Scientist: The target is a DUF1801 domain-containing protein from Microbacteriaceae: MADSSSSRNKTLVTSVPVEEFLATVTNARRLADAREIIAIMRRVSGEEPIMWGPSMIGFGSYHYRYDSGHEGDAFIMGLSPRAASMSVYGLYNAYDPDPRLEELGPLTAGKSCVYITKFEAIDHGLFEAMARDAWVRQGGSAPTHSE

The starting design is an 87-residue minibinder: MEFTKEELEKLVEEYEEYLEDFEEDSEDFETYEIALEFLLIILLGLLEQENQQEMADELEEEYESKGASKEMFEAVISALKKFIEEN

Structure prediction before any mutation:
Amino acid sequence: MADSSSSRNKTLVTSVPVEEFLATVTNARRLADAREIIAIMRRVSGEEPIMWGPSMIGFGSYHYRYDSGHEGDAFIMGLSPRAASMSVYGLYNAYDPDPRLEELGPLTAGKSCVYITKFEAIDHGLFEAMARDAWVRQGGSAPTHSE
Amino acid sequence: MEFTKEELEKLVEEYEEYLEDFEEDSEDFETYEIALEFLLIILLGLLEQENQQEMADELEEEYESKGASKEMFEAVISALKKFIEEN
Repeated sequence: MADSSSSRNKTLVTSVPVEEFLATVTNARRLADAREIIAIMRRVSGEEPIMWGPSMIGFGSYHYRYDSGHEGDAFIMGLSPRAASMSVYGLYNAYDPDPRLEELGPLTAGKSCVYITKFEAIDHGLFEAMARDAWVRQGGSAPTHSE
Repeated sequence: MEFTKEELEKLVEEYEEYLEDFEEDSEDFETYEIALEFLLIILLGLLEQENQQEMADELEEEYESKGASKEMFEAVISALKKFIEEN
């Protein structure tokens, strides 16, 4: 993102309350699934959800800087209710695959996201365990300069 | 969520620079995949605001087919630039 590390720019974090965004989600399954995933991520992180852009709901934040000098802010984990599926972020990534993903239930896996059409069919206990482990890895291993 | 033309032009410039560093098999791929979804969601919202829902639906279907790739990243940036020129 720009040379600025501002967390309040219009292209990243917004001030729209998550409940206000959820009121716009007309697909009942997507809405119900979003509320369950939010509840899990709130428990796992101890953080309140915030809106990132028009429809991404994120938990936590970190600042990154690549060797190229490109830098920005990102959430640690989150979700986005989409028309065809629920996108879930931060559960795993290509460099730290989690074999439990194969046991979660029906989903489509990208390199670092999963896409879920029916959260009811997902093993919620396993999902929470994976999210908890991912949160600890991201928080414990994420580079910060606050030391 | 509203963007000025200047803000959209800056977003395009930032993402073009971001694309120059794109590596599909890097440990940073998660940030690229999320960044592409973020930019796509912005563009979809803009198209919907301008009553171009069919174009928005087609673009989202293309993303579901191609996933987060350099080609998709380029397509989304190109579509946003075209939107800026036309609106």

How does it sit?

Colleague: Every structure and binding outcome here is computed from a modeled interface, not measured. The binder's helix 2 lies across the target, with Ile34, Phe38, Ile41 and Ile42 against a patch that includes target Leu12, Pro54, Met56 and Phe75. Binder Glu33 hydrogen-bonds to target Ser112, while binder Glu37 and Glu60 form salt bridges with target Arg82. Helix 1 lies beside the target's Tyr66, Ser68 and His70.

Scientist: The first round is E60M, in helix 3. What happens?

Colleague: Predicted affinity falls. Methionine has no charge to continue Glu60's salt bridge with target Arg82, and the variant has no reliable pose. That suggests the charge pairing matters, so the starting design remains the parent, the best so far on which each round builds.

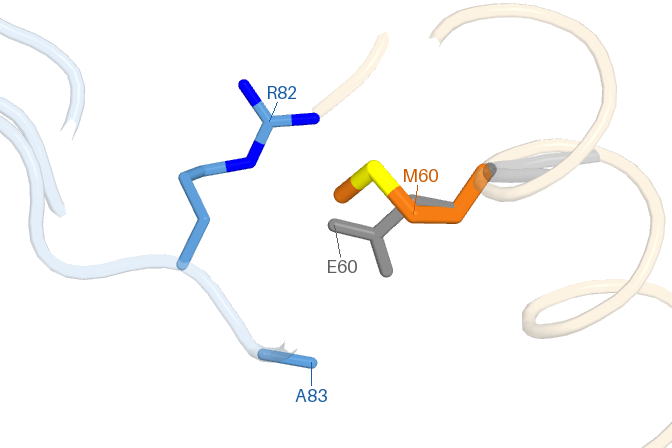
E60M overlaid on the parent's pose near target Arg82 and Ala83, with the old side chain gray, the new one orange and target residues blue. The close-ups each come from a single predicted structure, whose polar contacts are dashed; only those that persist from model to model count as bonds in the text.

Scientist: What about E30I, I34R and I42T, all in helix 2?

Colleague: Predicted affinity holds about level, and the parent stays. Ile30 keeps the glutamate's contacts with target Asn93 and Ser112 and adds Tyr95. Arg34 trades packing on target Phe75 and Tyr89 for hydrogen bonds to the backbone of Phe75 and Ile76, while the smaller Thr42 only grazes target Pro54. Gains and losses may cancel.

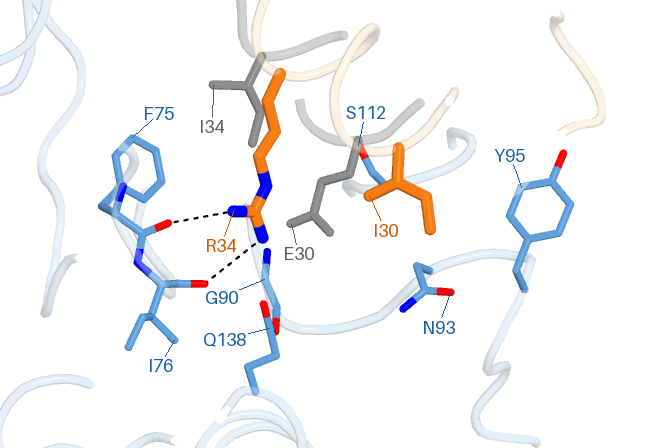
E30I and I34R with target Phe75, Ile76, Asn93, Tyr95 and Ser112.

Scientist: And Y15L in helix 1 with F29W in helix 2?

Colleague: The pair lowers predicted affinity and leaves the pose uncertain. In the parent, Tyr15 has no steady target contact and Phe29 rests on target Lys111. Tryptophan may be too bulky there, or losing Tyr15 may disturb the binder's own fold.

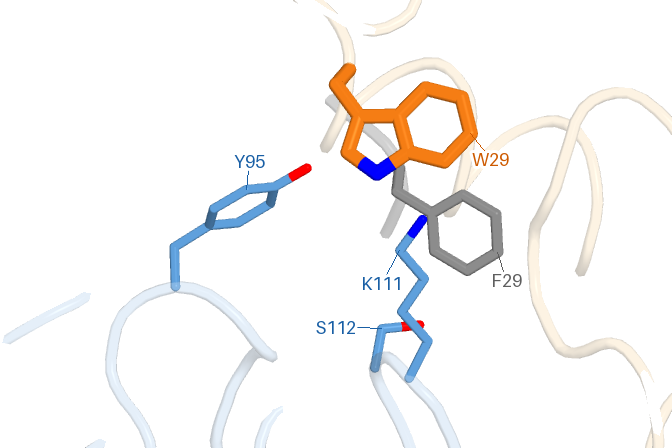
F29W beside target Tyr95, Lys111 and Ser112.

Scientist: What does A35N do in helix 2?

Colleague: Predicted affinity rises sharply, and this becomes the parent. Ala35 makes no lasting contact, whereas asparagine's longer, polar side chain hydrogen-bonds to target Tyr64. Elsewhere, binder Tyr18 gains a hydrogen bond to target Tyr66, Glu33 one to the backbone of target Cys113, and Glu24 a salt bridge with target Lys111. Binder Asp28 leaves target Tyr66, and Glu37 loses its bond to target Tyr115. The new amide plausibly helps seat the whole helix.

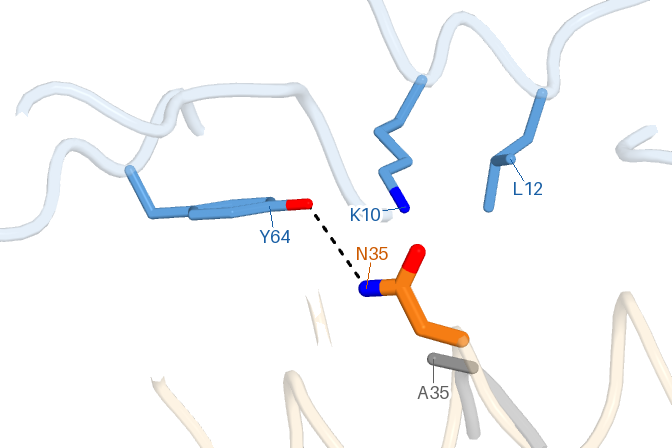
A35N with target Lys10, Leu12 and Tyr64.

Scientist: Next, E37K in helix 2 with E64K in helix 3?

Colleague: Predicted affinity falls steeply, and no dependable pose emerges. Glu37 pairs with target Arg82 and hydrogen-bonds to Tyr89, so lysine there would set one positive charge against another. Glu64 only brushes target Ala84. That makes E37K the likelier cause, though this round cannot separate them.

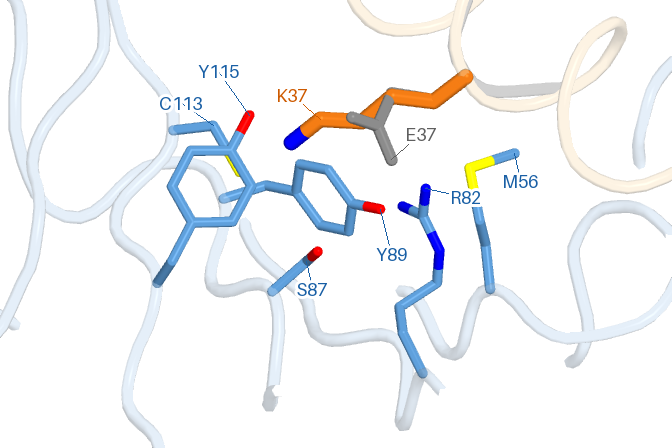
E37K overlaid on the parent's pose near target Arg82, Tyr89 and Tyr115.

Scientist: How about E14R in helix 1, plus E33R and F38R in helix 2?

Colleague: There is a large fall in predicted affinity, with no convincing placement. Glu14 is peripheral, but Glu33 hydrogen-bonds to target Ser112 and the Cys113 backbone, and Phe38 covers target Leu12, Gly53 and Met56. Arginine is a poor replacement for either a hydrogen-bond acceptor or a greasy ring, so both helix 2 substitutions could contribute.

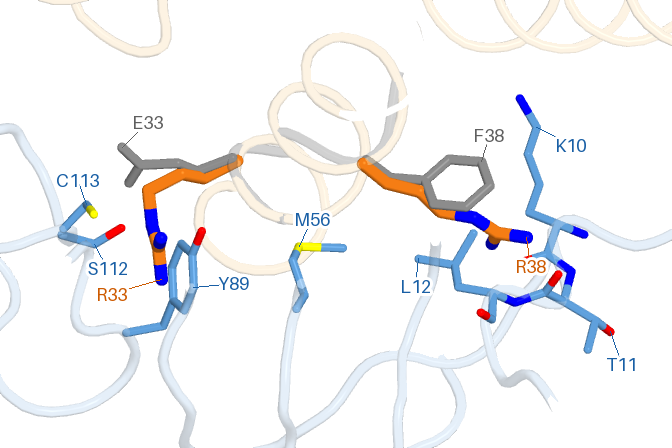
F38R and E33R overlaid on the parent's pose near target Leu12, Met56, Ser112 and Cys113.

Scientist: What does F29E do alone?

Colleague: It brings predicted affinity down. Where Phe29 lies on target Lys111, glutamate settles against Tyr95 and forms no salt bridge with the lysine. The pose shifts: binder Glu33 takes up Lys111 and Glu37 regains target Tyr115, but binder Tyr18 loses contacts with target Tyr64, Tyr66 and His70. A nonpolar side chain at position 29 may help hold the binder in register.

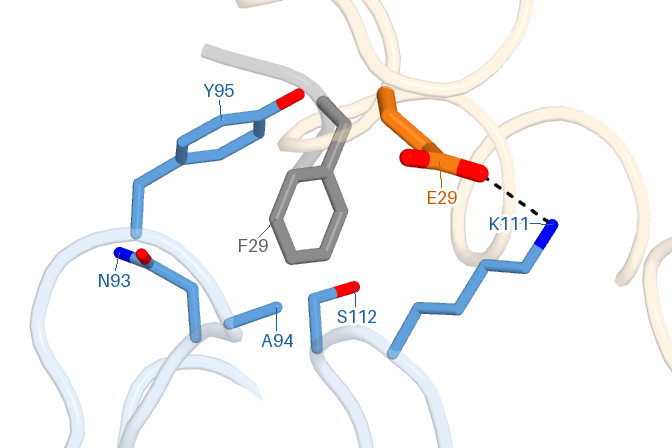
F29E among target Asn93, Tyr95, Lys111 and Ser112.

Scientist: And Y32D, also in helix 2?

Colleague: Predicted affinity falls. The parent's Tyr32 packs against target Tyr66, while the short, charged aspartate finds no steady partner. The binder shifts, moving Glu33 toward target Gly110 and Lys111. Binder Tyr18 comes off target Tyr64 and His70, and Glu24 loses its salt bridge. The ring seems to brace this side of the interface.

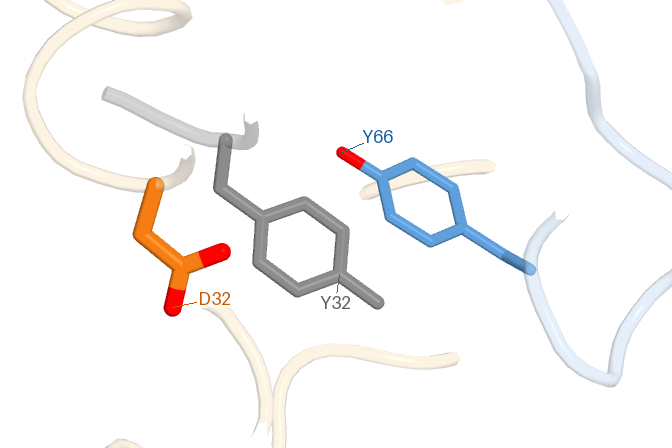
Y32D next to target Tyr66.

Scientist: What comes of F29V, E33L and L44E along helix 2?

Colleague: Together they reduce predicted affinity. Val29 loses target Lys111 and only skims Asn93 and Ser112. Leu33 rests on target Tyr89 and Ser112 but lacks the glutamate's hydrogen bonds. Glu44 turns a glancing contact with target Arg82 into a salt bridge, which apparently cannot offset the losses, including binder Tyr18's bond to target Tyr66.

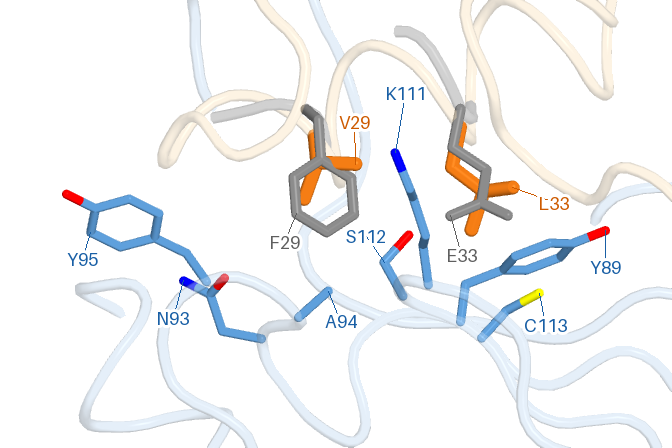
E33L and F29V with target Tyr89, Asn93, Lys111 and Ser112.

Scientist: And E30M by itself?

Colleague: Predicted affinity is essentially unchanged, so it is not kept. Methionine leaves target Asn93 and Ser112 for the more hydrophobic surface of Phe75, Tyr89 and Gly90. Binder Ser26 gains a backbone hydrogen bond to target Tyr95, while Glu33 loses its bond to target Cys113. Position 30 looks tolerant.

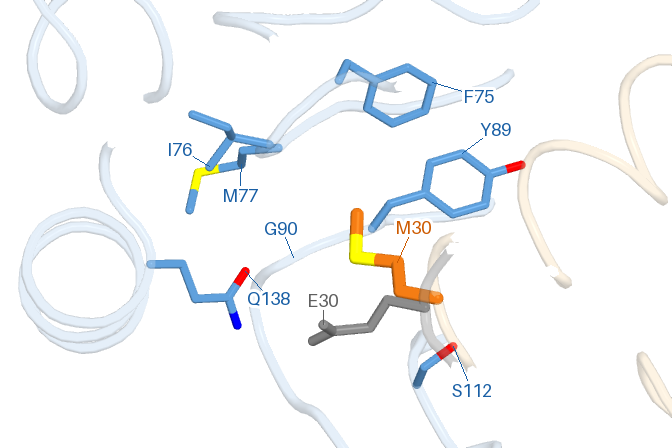
E30M near target Phe75, Tyr89, Gly90 and Ser112.

Scientist: What about N35S with I41V, both in helix 2?

Colleague: Predicted affinity goes down. Each side chain gets shorter: Ser35 loses the hydrogen bond to target Tyr64, and Val41 keeps target Pro54 but exchanges Met56 for Arg82. Binder Glu24's salt bridge disappears too. The result fits a need for asparagine's reach, although valine may share the cost.

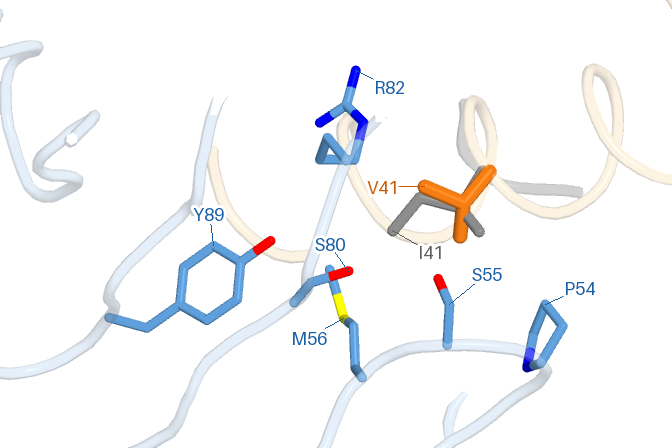
I41V with target Pro54, Met56 and Arg82.

Scientist: Then E27D, in the loop before helix 2, with I42E?

Colleague: Predicted affinity drops a long way, and the binding pose is unresolved. Glu27 hardly meets target Asn93, and aspartate is a conservative replacement. Ile42 sits on target Pro54, whose nonpolar ring offers a carboxylate nothing. Since threonine seems tolerable at position 42, the charge is a plausible cause.

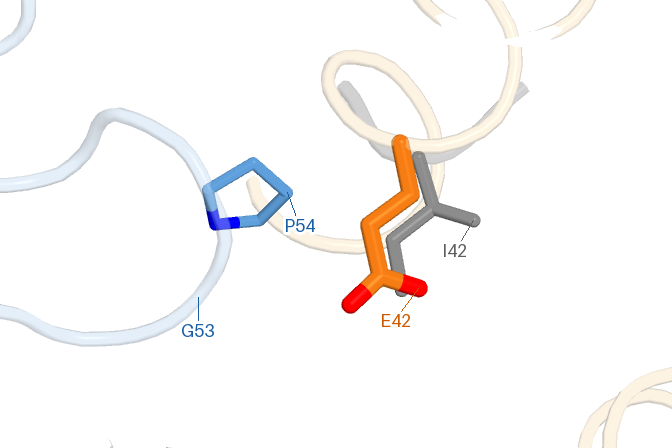
I42E overlaid on the parent's pose beside target Gly53 and Pro54.

Scientist: How do Y18N, T31M and E37G fare?

Colleague: Predicted affinity falls heavily, without a trustworthy pose. In the parent, Tyr18 contacts target Tyr64, Tyr66 and His70, Thr31 hydrogen-bonds to target Tyr62, and Glu37 engages target Arg82 and Tyr89. The substitutions remove the ring, the hydroxyl and the charge at once, so none can be singled out.

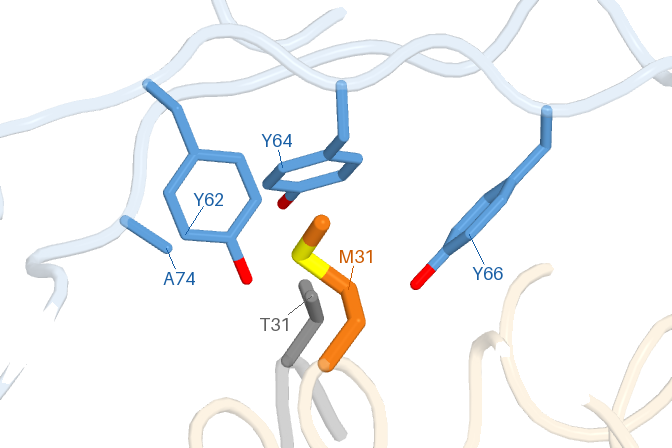
T31M among target Tyr62, Tyr64, Tyr66 and Ala74.

Scientist: And E24A, in the loop after helix 1, with I34Y?

Colleague: Again predicted affinity falls far, and the placement is uncertain. Alanine cannot keep Glu24's salt bridge to target Lys111. Ile34 fits against target Ala74 and Phe75, where a rigid tyrosine ring may be harder to accommodate than the flexible arginine seen earlier.

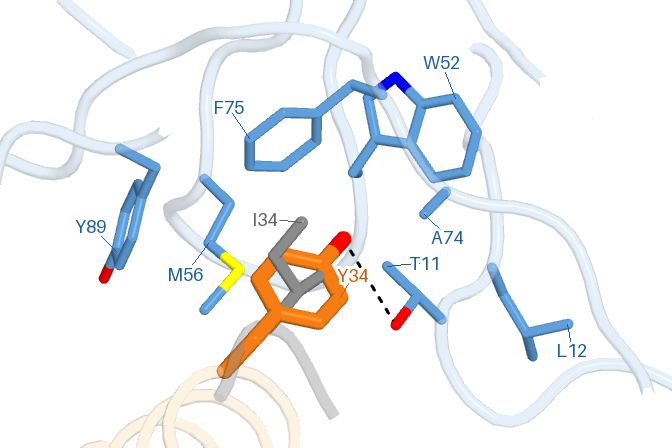
I34Y near target Met56, Ala74, Phe75 and Tyr89.

Scientist: What happens with F29K and L44Q?

Colleague: The loss in predicted affinity is large, and no clear pose results. Lysine replaces a ring resting on target Lys111 with a like charge, so repulsion is possible. Leu44 scarcely reaches target Arg82, but glutamine there could still affect the binder's own packing.

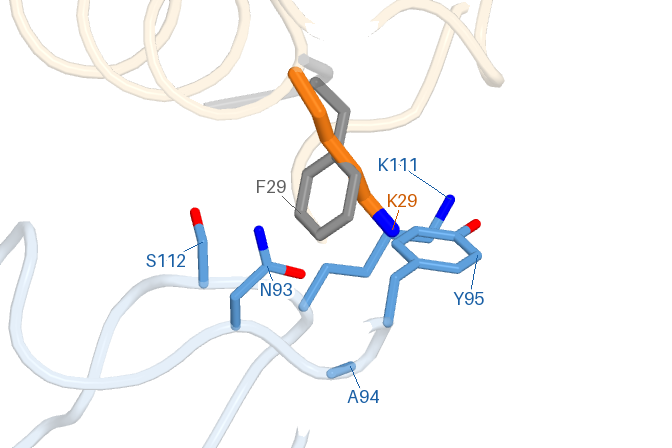
F29K overlaid on the parent's pose near target Tyr95, Lys111 and Ser112.

Scientist: And E24F with F38G?

Colleague: Predicted affinity declines. Phe24 loses the salt bridge to target Lys111 and the backbone hydrogen bond to Tyr95, which it now only grazes. Gly38 has no side chain to cover target Leu12, Gly53 and Met56, and merely brushes Thr11 and Met56. Uncovering that patch probably costs something, and glycine also tends to loosen a helix.

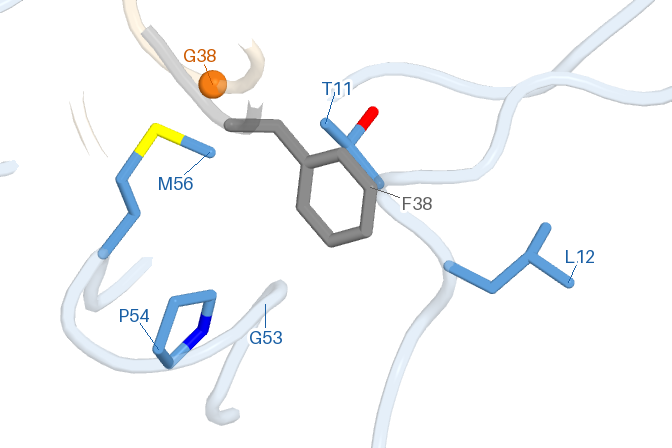
F38G with target Thr11, Leu12, Gly53 and Met56.

Scientist: What about D21S in helix 1, S26P in the following loop, and E64K?

Colleague: Predicted affinity rises, and all three pass into the new parent. Ser21 keeps aspartate's contact with target Tyr66 and hydrogen bond to Ser68. Pro26 gives up a faint touch on target Tyr95, and Lys64, like glutamate, only skims target Ala84. Binder Phe22 gains packing on target Tyr66, while Glu24's salt bridge goes. These contacts do not clearly explain the gain, though proline may stiffen the loop. With E64K tolerated here, E37K looks more responsible for the earlier fall.

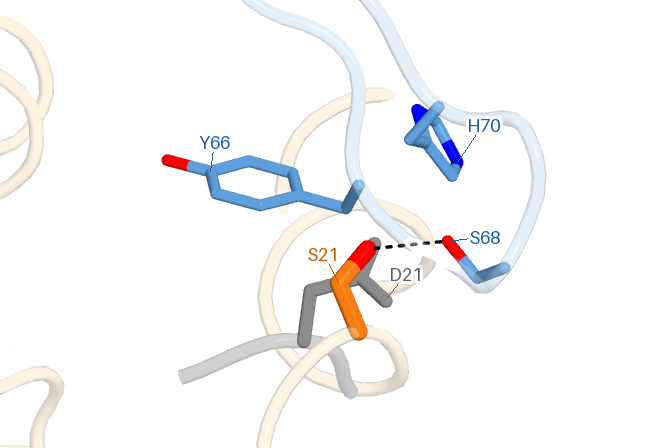
D21S beside target Tyr66, Ser68 and His70.

Scientist: And L11I in helix 1 with F29L?

Colleague: This pair raises predicted affinity and is kept. Neither residue at position 11 holds a steady target contact, and Leu29 lies against target Tyr95 and Lys111, as Phe29 does in this parent. Elsewhere, binder Phe3 gains packing on target Pro54, Glu33 a hydrogen bond to the backbone of target Ser112, and Lys64 one to target Ser85. The fit may be subtly better, but neither substitution can take sole credit.

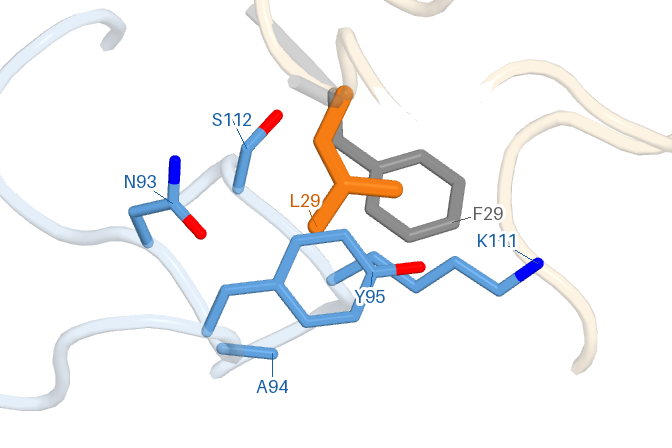
F29L with target Asn93, Tyr95, Lys111 and Ser112.

Scientist: Which design comes out best overall?

Colleague: That one, with a confidently modeled interface and predicted affinity far above the start. It carries L11I, D21S, S26P, F29L, A35N and E64K: MEFTKEELEKIVEEYEEYLESFEEDPEDLETYEINLEFLLIILLGLLEQENQQEMADELEEEYKSKGASKEMFEAVISALKKFIEEN

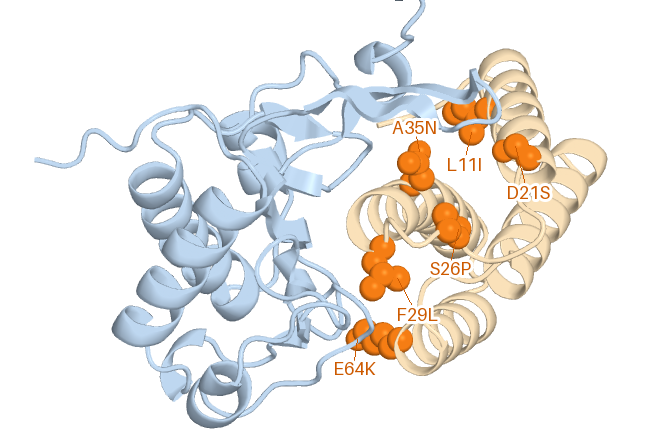
The whole final complex, with the target pale blue, the binder pale orange and side chains that differ from the start as orange spheres.

Scientist: So what does this target want from a binder?

Colleague: The predictions favor a helix 2 with well-placed polar groups around a nonpolar center. The clearest gain comes from Asn35 reaching target Tyr64. Nearby, they favor keeping binder Tyr18 and Tyr32 for the target's Tyr66 region, and Thr31 for target Tyr62. Binder Glu37 and Glu60 suit target Arg82, and Glu33 suits the loop at target Ser112.

In the center, binder Ile34, Phe38, Ile41 and Ile42 cover target Phe75, Leu12, Met56 and Pro54, though that evidence comes from combined substitutions. Position 29 does best with leucine or phenylalanine against target Tyr95 and Lys111, while position 30 has room to vary.

The predictions argue against losing the acids facing target Arg82, putting charge at binder positions 29, 32, 38 or 42, and shortening Asn35 or Phe38. A new salt bridge or nonpolar contact is not enough in these models when existing hydrogen bonds and packing are lost with it.